Side-chain swaps in an antibody against a nuclear transport factor 2 family protein

The target is a nuclear transport factor 2 family protein from Actinomycetes: MSTPTANKQLVIDFCDALFVPGGAEAAVGKYLSPNYIQHNPYAADGPDALAAFVNSALARNPQTRYELQRSAAEGDLVFVHWRMTTGPADRGTAVTEIFRIDGDRIVEHWDVMQAMPEQTVSEHPLF

The starting antibody Fv, numbered sequentially along each chain, is: VH: QVQLVQSGAEVKKPGESVKVSCKASGYTFTKYVMHWVRQAPGQGLEWMGWIAMKFDETQYNEKFKGRVTITADKSTSTAYMELSSLRSEDTAVYYCARDGGTDDYWGQGTTVTVSS VL: DIQMTQSPSSLSASVGDRVTITCKASQNIYKYLAWYQQKPGKAPKLLISSASTLQSGVPSRFSGSGSGTDFTLTISSLQPEDFATYFCQQNYSDSLTFGQGTKVEIK

Here is the predicted structure of the unmutated complex.
């Protein structure tokens, strides 16, 4: 008896653990399926590839932060909207991530990203 | 190992309230959603609501018209379901159930009998 | 609320029979349907998630199919331990609903 809200809780717990410096291997081991499917064009399938990807990103930009903006869940899908910054001068990147859940494991992931443009028509922030 | 242990059987009169407890062990209580489901004699399963401790959120089946309250005590890893203004049709077995993973985990059930 | 309607309400079958139970949702729930087995005096047991995913330890004679609004549980060769009531349940939304159940009786 699984609910979309239970899946959302799982995904947010995973994301919180993943971006702790030094925490990526433990996080992917605890939350991801061994058969985790990655649709980001710059990363490979599997938990180890994600941990390596995250560790490499944090090594390049140690001040990387993800700030939760919005989240939603429906069926076995979880949608998370993040503000990602790589340091105090970074205006930010919008990251929308989609996770598919099977049981208590994350089994599949998609994302899209948009950097903050120099000029906007909208008076509102990207977030 | 995961266990959900519920409080004992209750006999009530119409108009009274009942509060059923569900003590969890063998897992991190606050990381999972807890459901309450009931079953009247000879009838099907009826979902009553859930509590998500991480978000301090609840959702209820509208059928109960605000008569159900689901709470949790994180310090004792115990969930509670309170049903007020009891009617004879509330006679049922009440289950707590943790969200699934690879296995469902259900309490043993608590029989509540409402008799006039 | 998403209504779940099961057919039949009950059935009688012999050991070795192929048994089919159907479940109809009042709206598109995609594949977000589970099947449960319940024996008298016991809590329900999850058999199938996501319409067709067999749970660990569940015998391979159980299978699920369907998507959208029409779903089927099949027992390919009924065994004595399969006498139980079967429920479908949608988890497309946070407001869960069960079908009314199908009682499977021997003979």
């Amino acid at each position: 008896m699984s609910t979309p809200t239970a899946n959302k809780q799982l995904v947010i717990d995973f994301c919180d653990a993943l971006f702790v410096p030094g925490g990526a291997e433990a996080a992917v081991g605890k939350y991801l399926s061994p058969n985790y499917i990655q649709h980001n064009p710059y990363a490979a399938d599997g938990p180890d590839a994600l941990a390596a990807f995250v560790n490499s990103a944090l090594a390049r930009n140690p001040q990387t932060r993800y700030e939760l903006q919005r989240s939603a869940a429906e069926g076995d899908l979880v949608f998370v909207h993040w503000r990602m910054t790589t340091g105090p001068a970074d205006r930010g990147t919008a990251v929308t991530e989609i996770f598919r859940i099977d049981g208590d494991r994350i089994v599949e992931h998609w994302d899209v990203m948009q950097a903050m443009p120099e000029q906007t028509v909208s008076e509102h922030p990207l977030f | 190992q995961v266990q959900l242990v519920q409080s004992g059987a209750e006999v009530k009169k119409p108009g009274e309230s009942v509060k059923v407890s569900c003590k969890a062990s063998g897992y991190t209580f606050t990381k999972y959603v807890m459901h309450w489901v009931r079953q009247a004699p000879g009838q099907g399963l009826e979902w009553m609501g859930w509590i998500a401790m991480k978000f301090d959120e609840t959702q209820y089946n509208e059928k109960f018209k605000g008569r159900v309250t689901i709470t949790a005590d994180k310090s004792t890893s115990t969930a509670y379901m309170e049903l007020s203004s009891l009617r004879s049709e509330d006679t049922a077995v009440y289950y707590c159930a943790r969200d699934g993973g690879t296995d469902d985990y259900w309490g043993q059930g608590t029989t509540v009998t409402v008799s006039s | 609320d998403i209504q779940m309607t099961q057919s039949p309400s009950s059935l009688s079958a012999s050991v070795g029979d192929r048994v089919t139970i159907t479940c109809k949702a009042s709206q598109n729930i995609y594949k977000y349907l589970a099947w449960y087995q319940q024996k008298p005096g016991k809590a329900p047991k999850l058999l199938i998630s996501s319409a067709s995913t067999l749970q660990s330890g569940v015998p391979s004679r159980f299978s699920g199919s369907g998507s959208g609004t029409d779903f089927t549980l099949t027992i390919s060769s009924l065994q004595p331990e399969d006498f139980a009531t079967y429920f479908c349940q949608q988890n497309y939304s946070d407001s869960l609903t069960f079908g009314q159940g199908t009682k499977v009786e021997i003979k």

Every structure and binding outcome described here is a computational prediction, not a measurement.

1. The first variant combines heavy-chain T30I with light-chain S93D. The threonine's backbone hydrogen-bonds to target Q9, while the serine only grazes target P4. The pair ranks better than the starting design and becomes the baseline. Isoleucine keeps the backbone bond, and aspartate brushes target T3 and P4. These nearly unchanged contacts do not explain the gain, and neither swap can be credited alone.

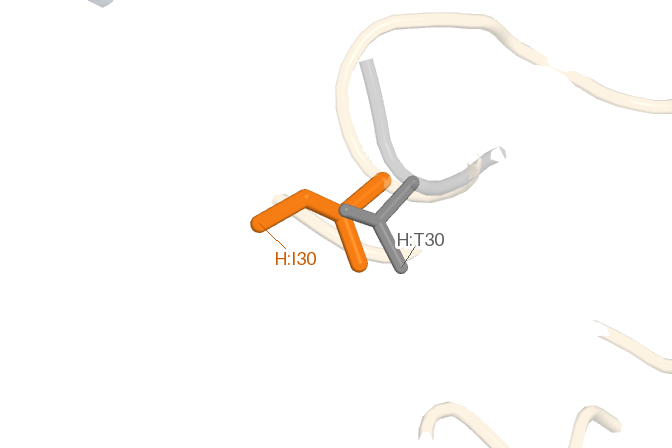
Heavy-chain T30I has no target residue near enough to draw; close-ups show the old side chain in gray, the new one in orange and target residues in blue. Here and below, any dashes link polar atoms that lie close in one sampled model; only those that persist from model to model count as bonds in the text.

2. Light-chain D94Y replaces an aspartate that lies against target P4 and T5, hydrogen-bonding to T3 and to both the side chain and backbone of T5. The swap is computed to be strongly unfavorable, and the baseline stays. No reliable complex emerges. A compact carboxylate can accept several hydrogen bonds at once, an arrangement that a bulky phenol probably cannot reproduce.

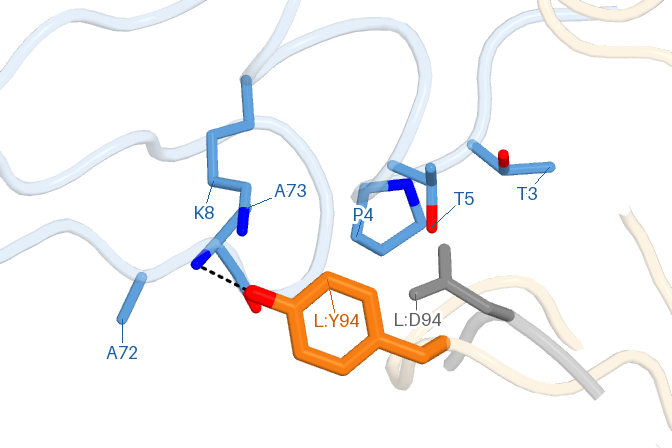
Light-chain D94Y is shown with target T3, P4, T5, K8, A72 and A73.

3. Heavy-chain G101N comes with light-chain D93G. The glycine skims target M1, S2, G103 and D104, and the aspartate skims T3 and P4. This variant ranks lower and is set aside. Asparagine hydrogen-bonds to target S2, N7 and the G103 backbone, and heavy-chain D99 gains contact with target S2, but light-chain D94 loses its packing on target T5. The new bonds may not repay that disturbance, or removing the aspartate may carry the cost.

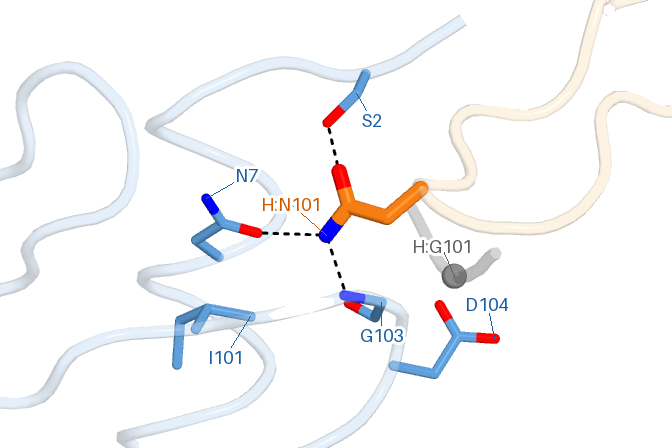
Heavy-chain G101N appears among target S2, N7, I101, G103 and D104.

4. The next swaps are heavy-chain A52S and light-chain Y92E. The alanine sits at the edge of target T5 and Q9. The tyrosine packs against and hydrogen-bonds to target E74, while its backbone bonds to that of G75. Predicted binding is essentially unchanged, so neither swap is kept. Serine adds a hydrogen bond to target Q9, while glutamate retains the packing and backbone bond but puts a negative charge beside E74. A gain and a penalty may cancel, or both may be small.

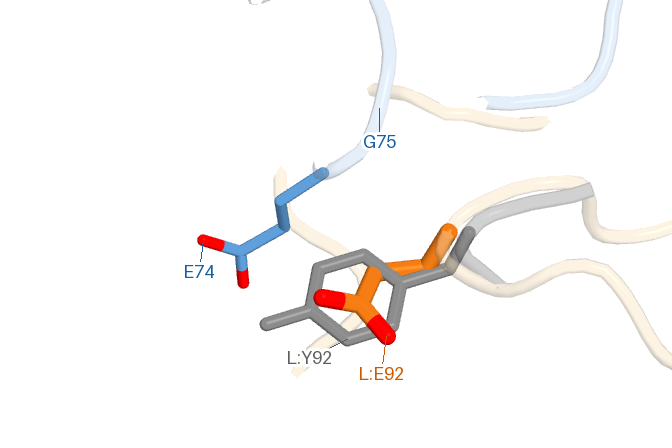
Light-chain Y92E is drawn beside target E74 and G75.

5. Heavy-chain D99Y and G101K both alter CDR-H3, the third heavy-chain binding loop. The aspartate contacts target M1, T3 and A6 and hydrogen-bonds to the side chain and backbone of T3. The glycine lightly meets target M1, S2, G103 and D104. The variant is a far poorer predicted binder and is dropped. Its placement on the target is uncertain. Lost bonds to T3 and crowding by larger side chains are both plausible causes.

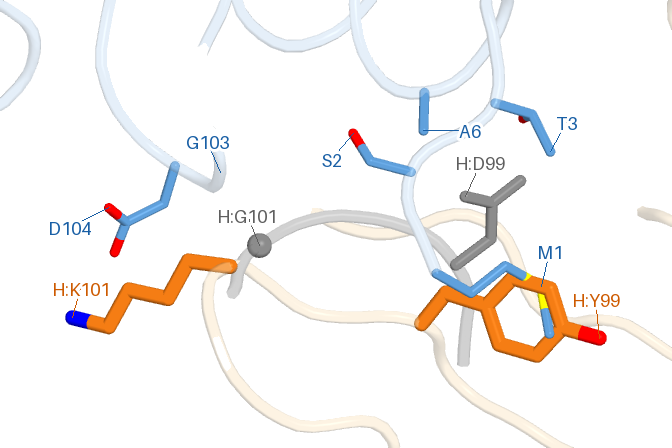
Heavy-chain D99Y and G101K are laid onto the earlier design's pose, with target M1, S2, T3, A6, G103 and D104.

6. Heavy-chain F55L is paired with heavy-chain D99M. The phenylalanine, in CDR-H2, rests on K8, Q9 and I12 of a target helix, and the aspartate bonds to target T3. Together the swaps are predicted to diminish binding greatly, leaving the baseline in place. No dependable binding geometry is found. Methionine, like tyrosine, lacks the carboxylate that holds T3, which may explain both results at position 99, although leucine could also cover the helix less well.

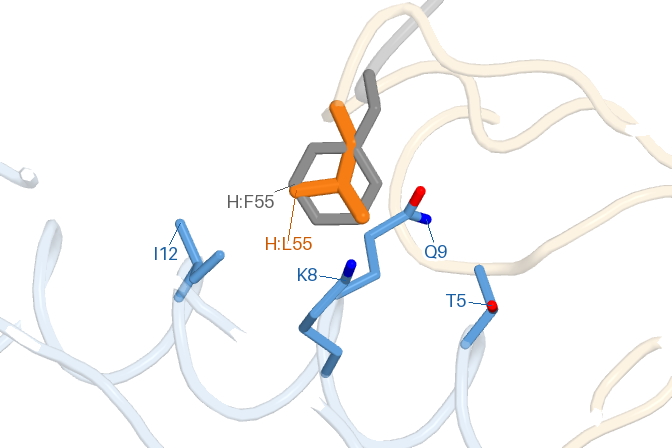
Heavy-chain F55L is shown with target T5, K8, Q9 and I12.

7. Heavy-chain R98W changes an arginine at the base of CDR-H3 that has only glancing contact with target M1. It ranks far worse and is discarded. The prediction settles on no convincing complex, and so faint a contact does not account for the drop. Arginine here often supports an antibody's loop shape, so tryptophan may displace the neighbors that do engage the target.

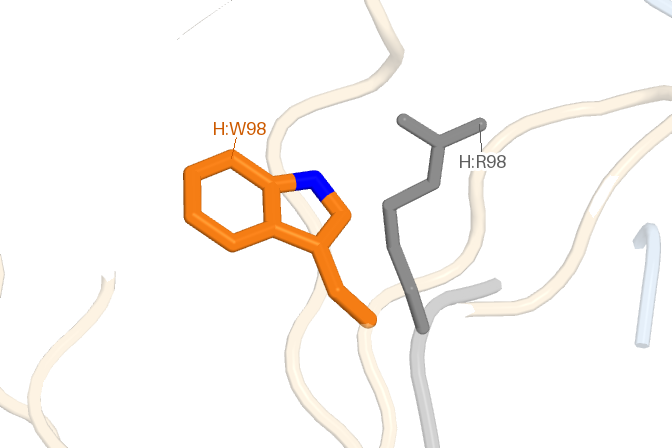
Heavy-chain R98W is shown with no target residue close enough to draw.

8. This variant carries heavy-chain T102N and light-chain L96H. The threonine leans on target G103, and the leucine lies against target M1. The combination is computed to be highly unfavorable, so the baseline holds. The new contacts cannot be read with confidence. Polar histidine may be a poor partner for the greasy methionine, but its effect cannot be separated from that of the asparagine.

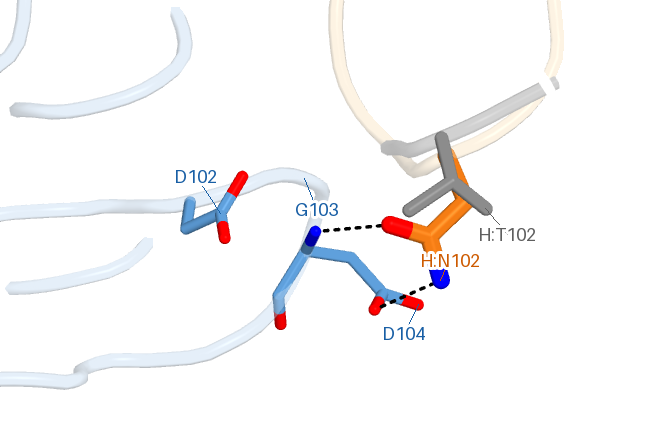
Heavy-chain T102N appears with target D102, G103 and D104.

9. Heavy-chain G101P is made alone, at the glycine that skirts target M1, S2, G103 and D104. The variant ranks much lower and is not retained. It yields no trustworthy bound structure. Proline restricts the backbone and removes its amide hydrogen, which may distort CDR-H3. Together with the asparagine and lysine variants, this suggests that the loop needs the small size or flexibility of glycine.

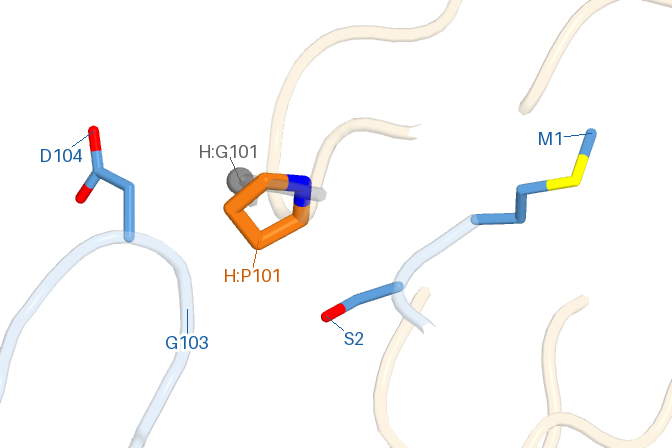
Heavy-chain G101P is drawn with target M1, S2, G103 and D104.

10. Heavy-chain K54G removes a CDR-H2 side chain that runs along target Q9, I12 and D13 and forms salt bridges with D13 and D16. The swap is predicted to boost binding and joins the baseline. Glycine merely grazes Q9, and heavy-chain I30 and K31 lose their backbone bonds to that target residue, while light-chain Y32 gains a bond to the backbone of target D76. The contacts alone do not explain the improvement. Perhaps removing bulk lets the antibody settle more comfortably, and exposed salt bridges often contribute little.

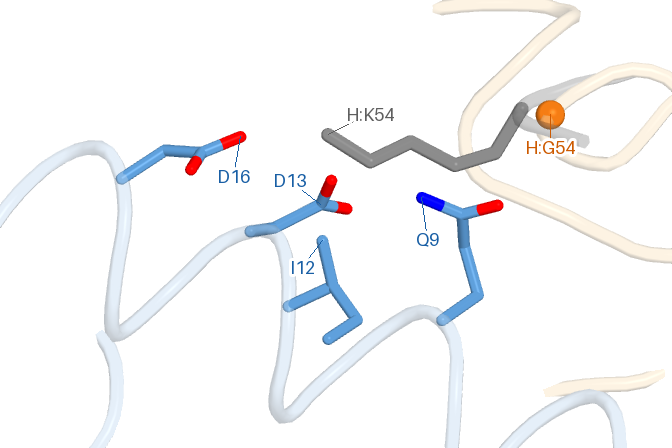
Heavy-chain K54G is shown beside target Q9, I12, D13 and D16.

11. Heavy-chain G54H puts a ring where glycine now only just reaches target Q9. The result is a much poorer predicted binder, and glycine stays. Histidine packs against target Q9 and I12, and heavy-chain H35 gains contact with target M1. Lysine and histidine both touch more of the helix than glycine yet rank below it, suggesting that bulk here hinders the overall fit.

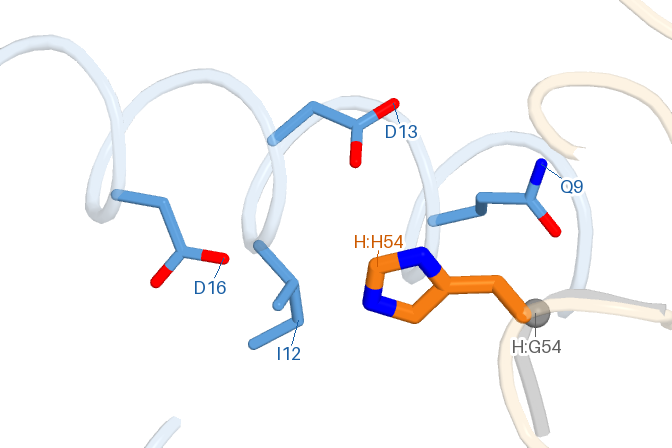
Heavy-chain G54H is shown beside target Q9, I12, D13 and D16.

12. Heavy-chain H35I accompanies light-chain D94Q. The histidine has faint contact with target M1 and T3, while the aspartate hydrogen-bonds to target T3 and T5. The pair ranks far below the baseline and is left behind. No bound arrangement is predicted with confidence. Glutamine is longer than aspartate and neutral, so it may break the same network as tyrosine presumably does, though the isoleucine could also contribute.

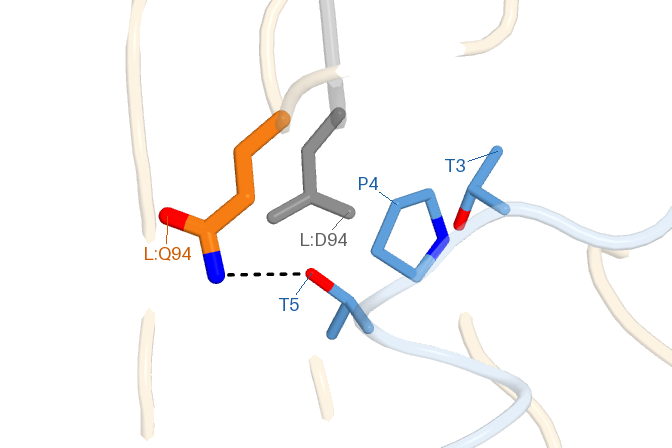
Light-chain D94Q appears with target T3, P4 and T5.

13. Light-chain Y32L replaces a CDR-L1 tyrosine that covers target G75 and D76 and hydrogen-bonds to the side chain and backbone of D76. This variant ranks higher and becomes the baseline. Leucine keeps the packing without those bonds. Heavy-chain H35 now presses on target M1, while light-chain N91 loses its bond to the backbone of target S2. A smaller nonpolar side chain may fit this target loop well enough to make the tyrosine's bonds dispensable.

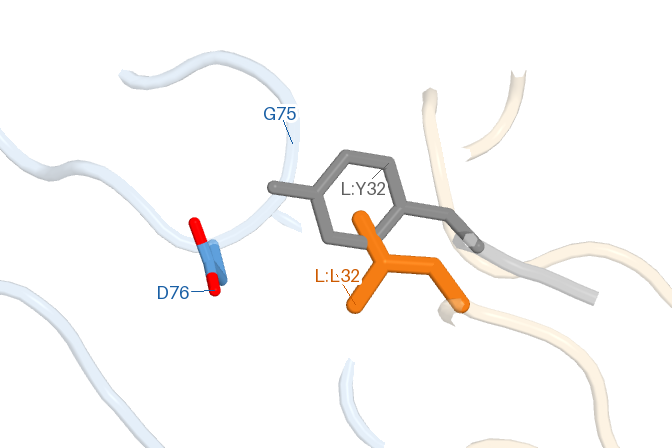
Light-chain Y32L is drawn with target G75 and D76.

14. Heavy-chain V33Y enlarges a CDR-H1 valine that nestles against target T5 and A6. The swap is predicted to diminish binding sharply and is not adopted. No credible complex results, probably because the space at the start of the target helix accommodates valine but not a large aromatic ring.

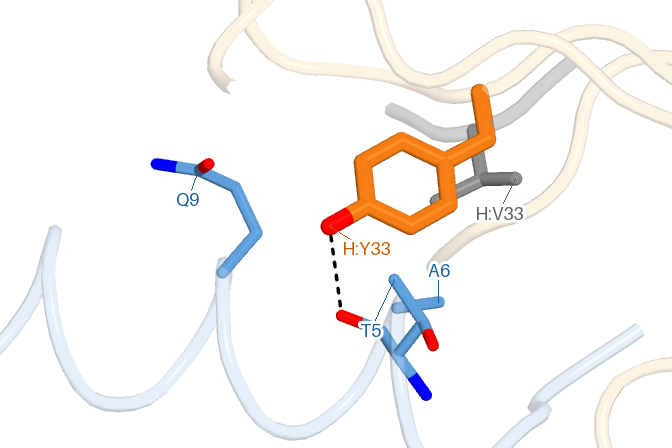
Heavy-chain V33Y is shown with target T5, A6 and Q9.

The best design is variant 13, carrying heavy-chain T30I and K54G with light-chain Y32L and S93D. It ranks far better than the start, and its interface is predicted with moderate confidence.

Its sequence is: VH: QVQLVQSGAEVKKPGESVKVSCKASGYTFIKYVMHWVRQAPGQGLEWMGWIAMGFDETQYNEKFKGRVTITADKSTSTAYMELSSLRSEDTAVYYCARDGGTDDYWGQGTTVTVSS VL: DIQMTQSPSSLSASVGDRVTITCKASQNIYKLLAWYQQKPGKAPKLLISSASTLQSGVPSRFSGSGSGTDFTLTISSLQPEDFATYFCQQNYDDSLTFGQGTKVEIK

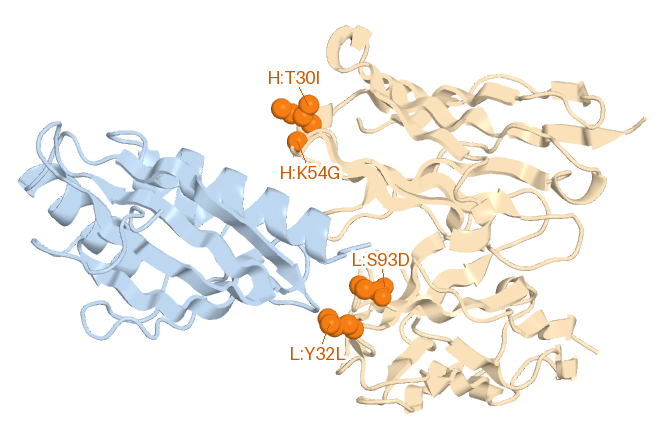
The whole final complex shows the target in pale blue, the binder in pale orange and the side chains that differ from the start as orange spheres.

The predictions favor a binder that holds the target's N-terminal segment with short acidic side chains: light-chain D94 bonds to target T3 and T5, and heavy-chain D99 to target S2 and T3. The case for D94 is firmer, since D99 is only changed alongside other swaps. Target M1 is cradled by heavy-chain H35 and W106 and light-chain L96, and its backbone bonds to heavy-chain G100.

Along the target helix, the favored design uses compact heavy-chain V33, aromatic W50 and F55, and glycine at position 54. At target E74 to D76, light-chain Y92 supplies packing and hydrogen bonds, and leucine is preferred over tyrosine at light-chain position 32.

The predictions argue against replacing either anchoring aspartate, placing rings at heavy-chain positions 33, 54 or 98, or giving up heavy-chain G101. Beyond the anchors, they appear to reward an uncrowded fit more than extra hydrogen bonds or salt bridges.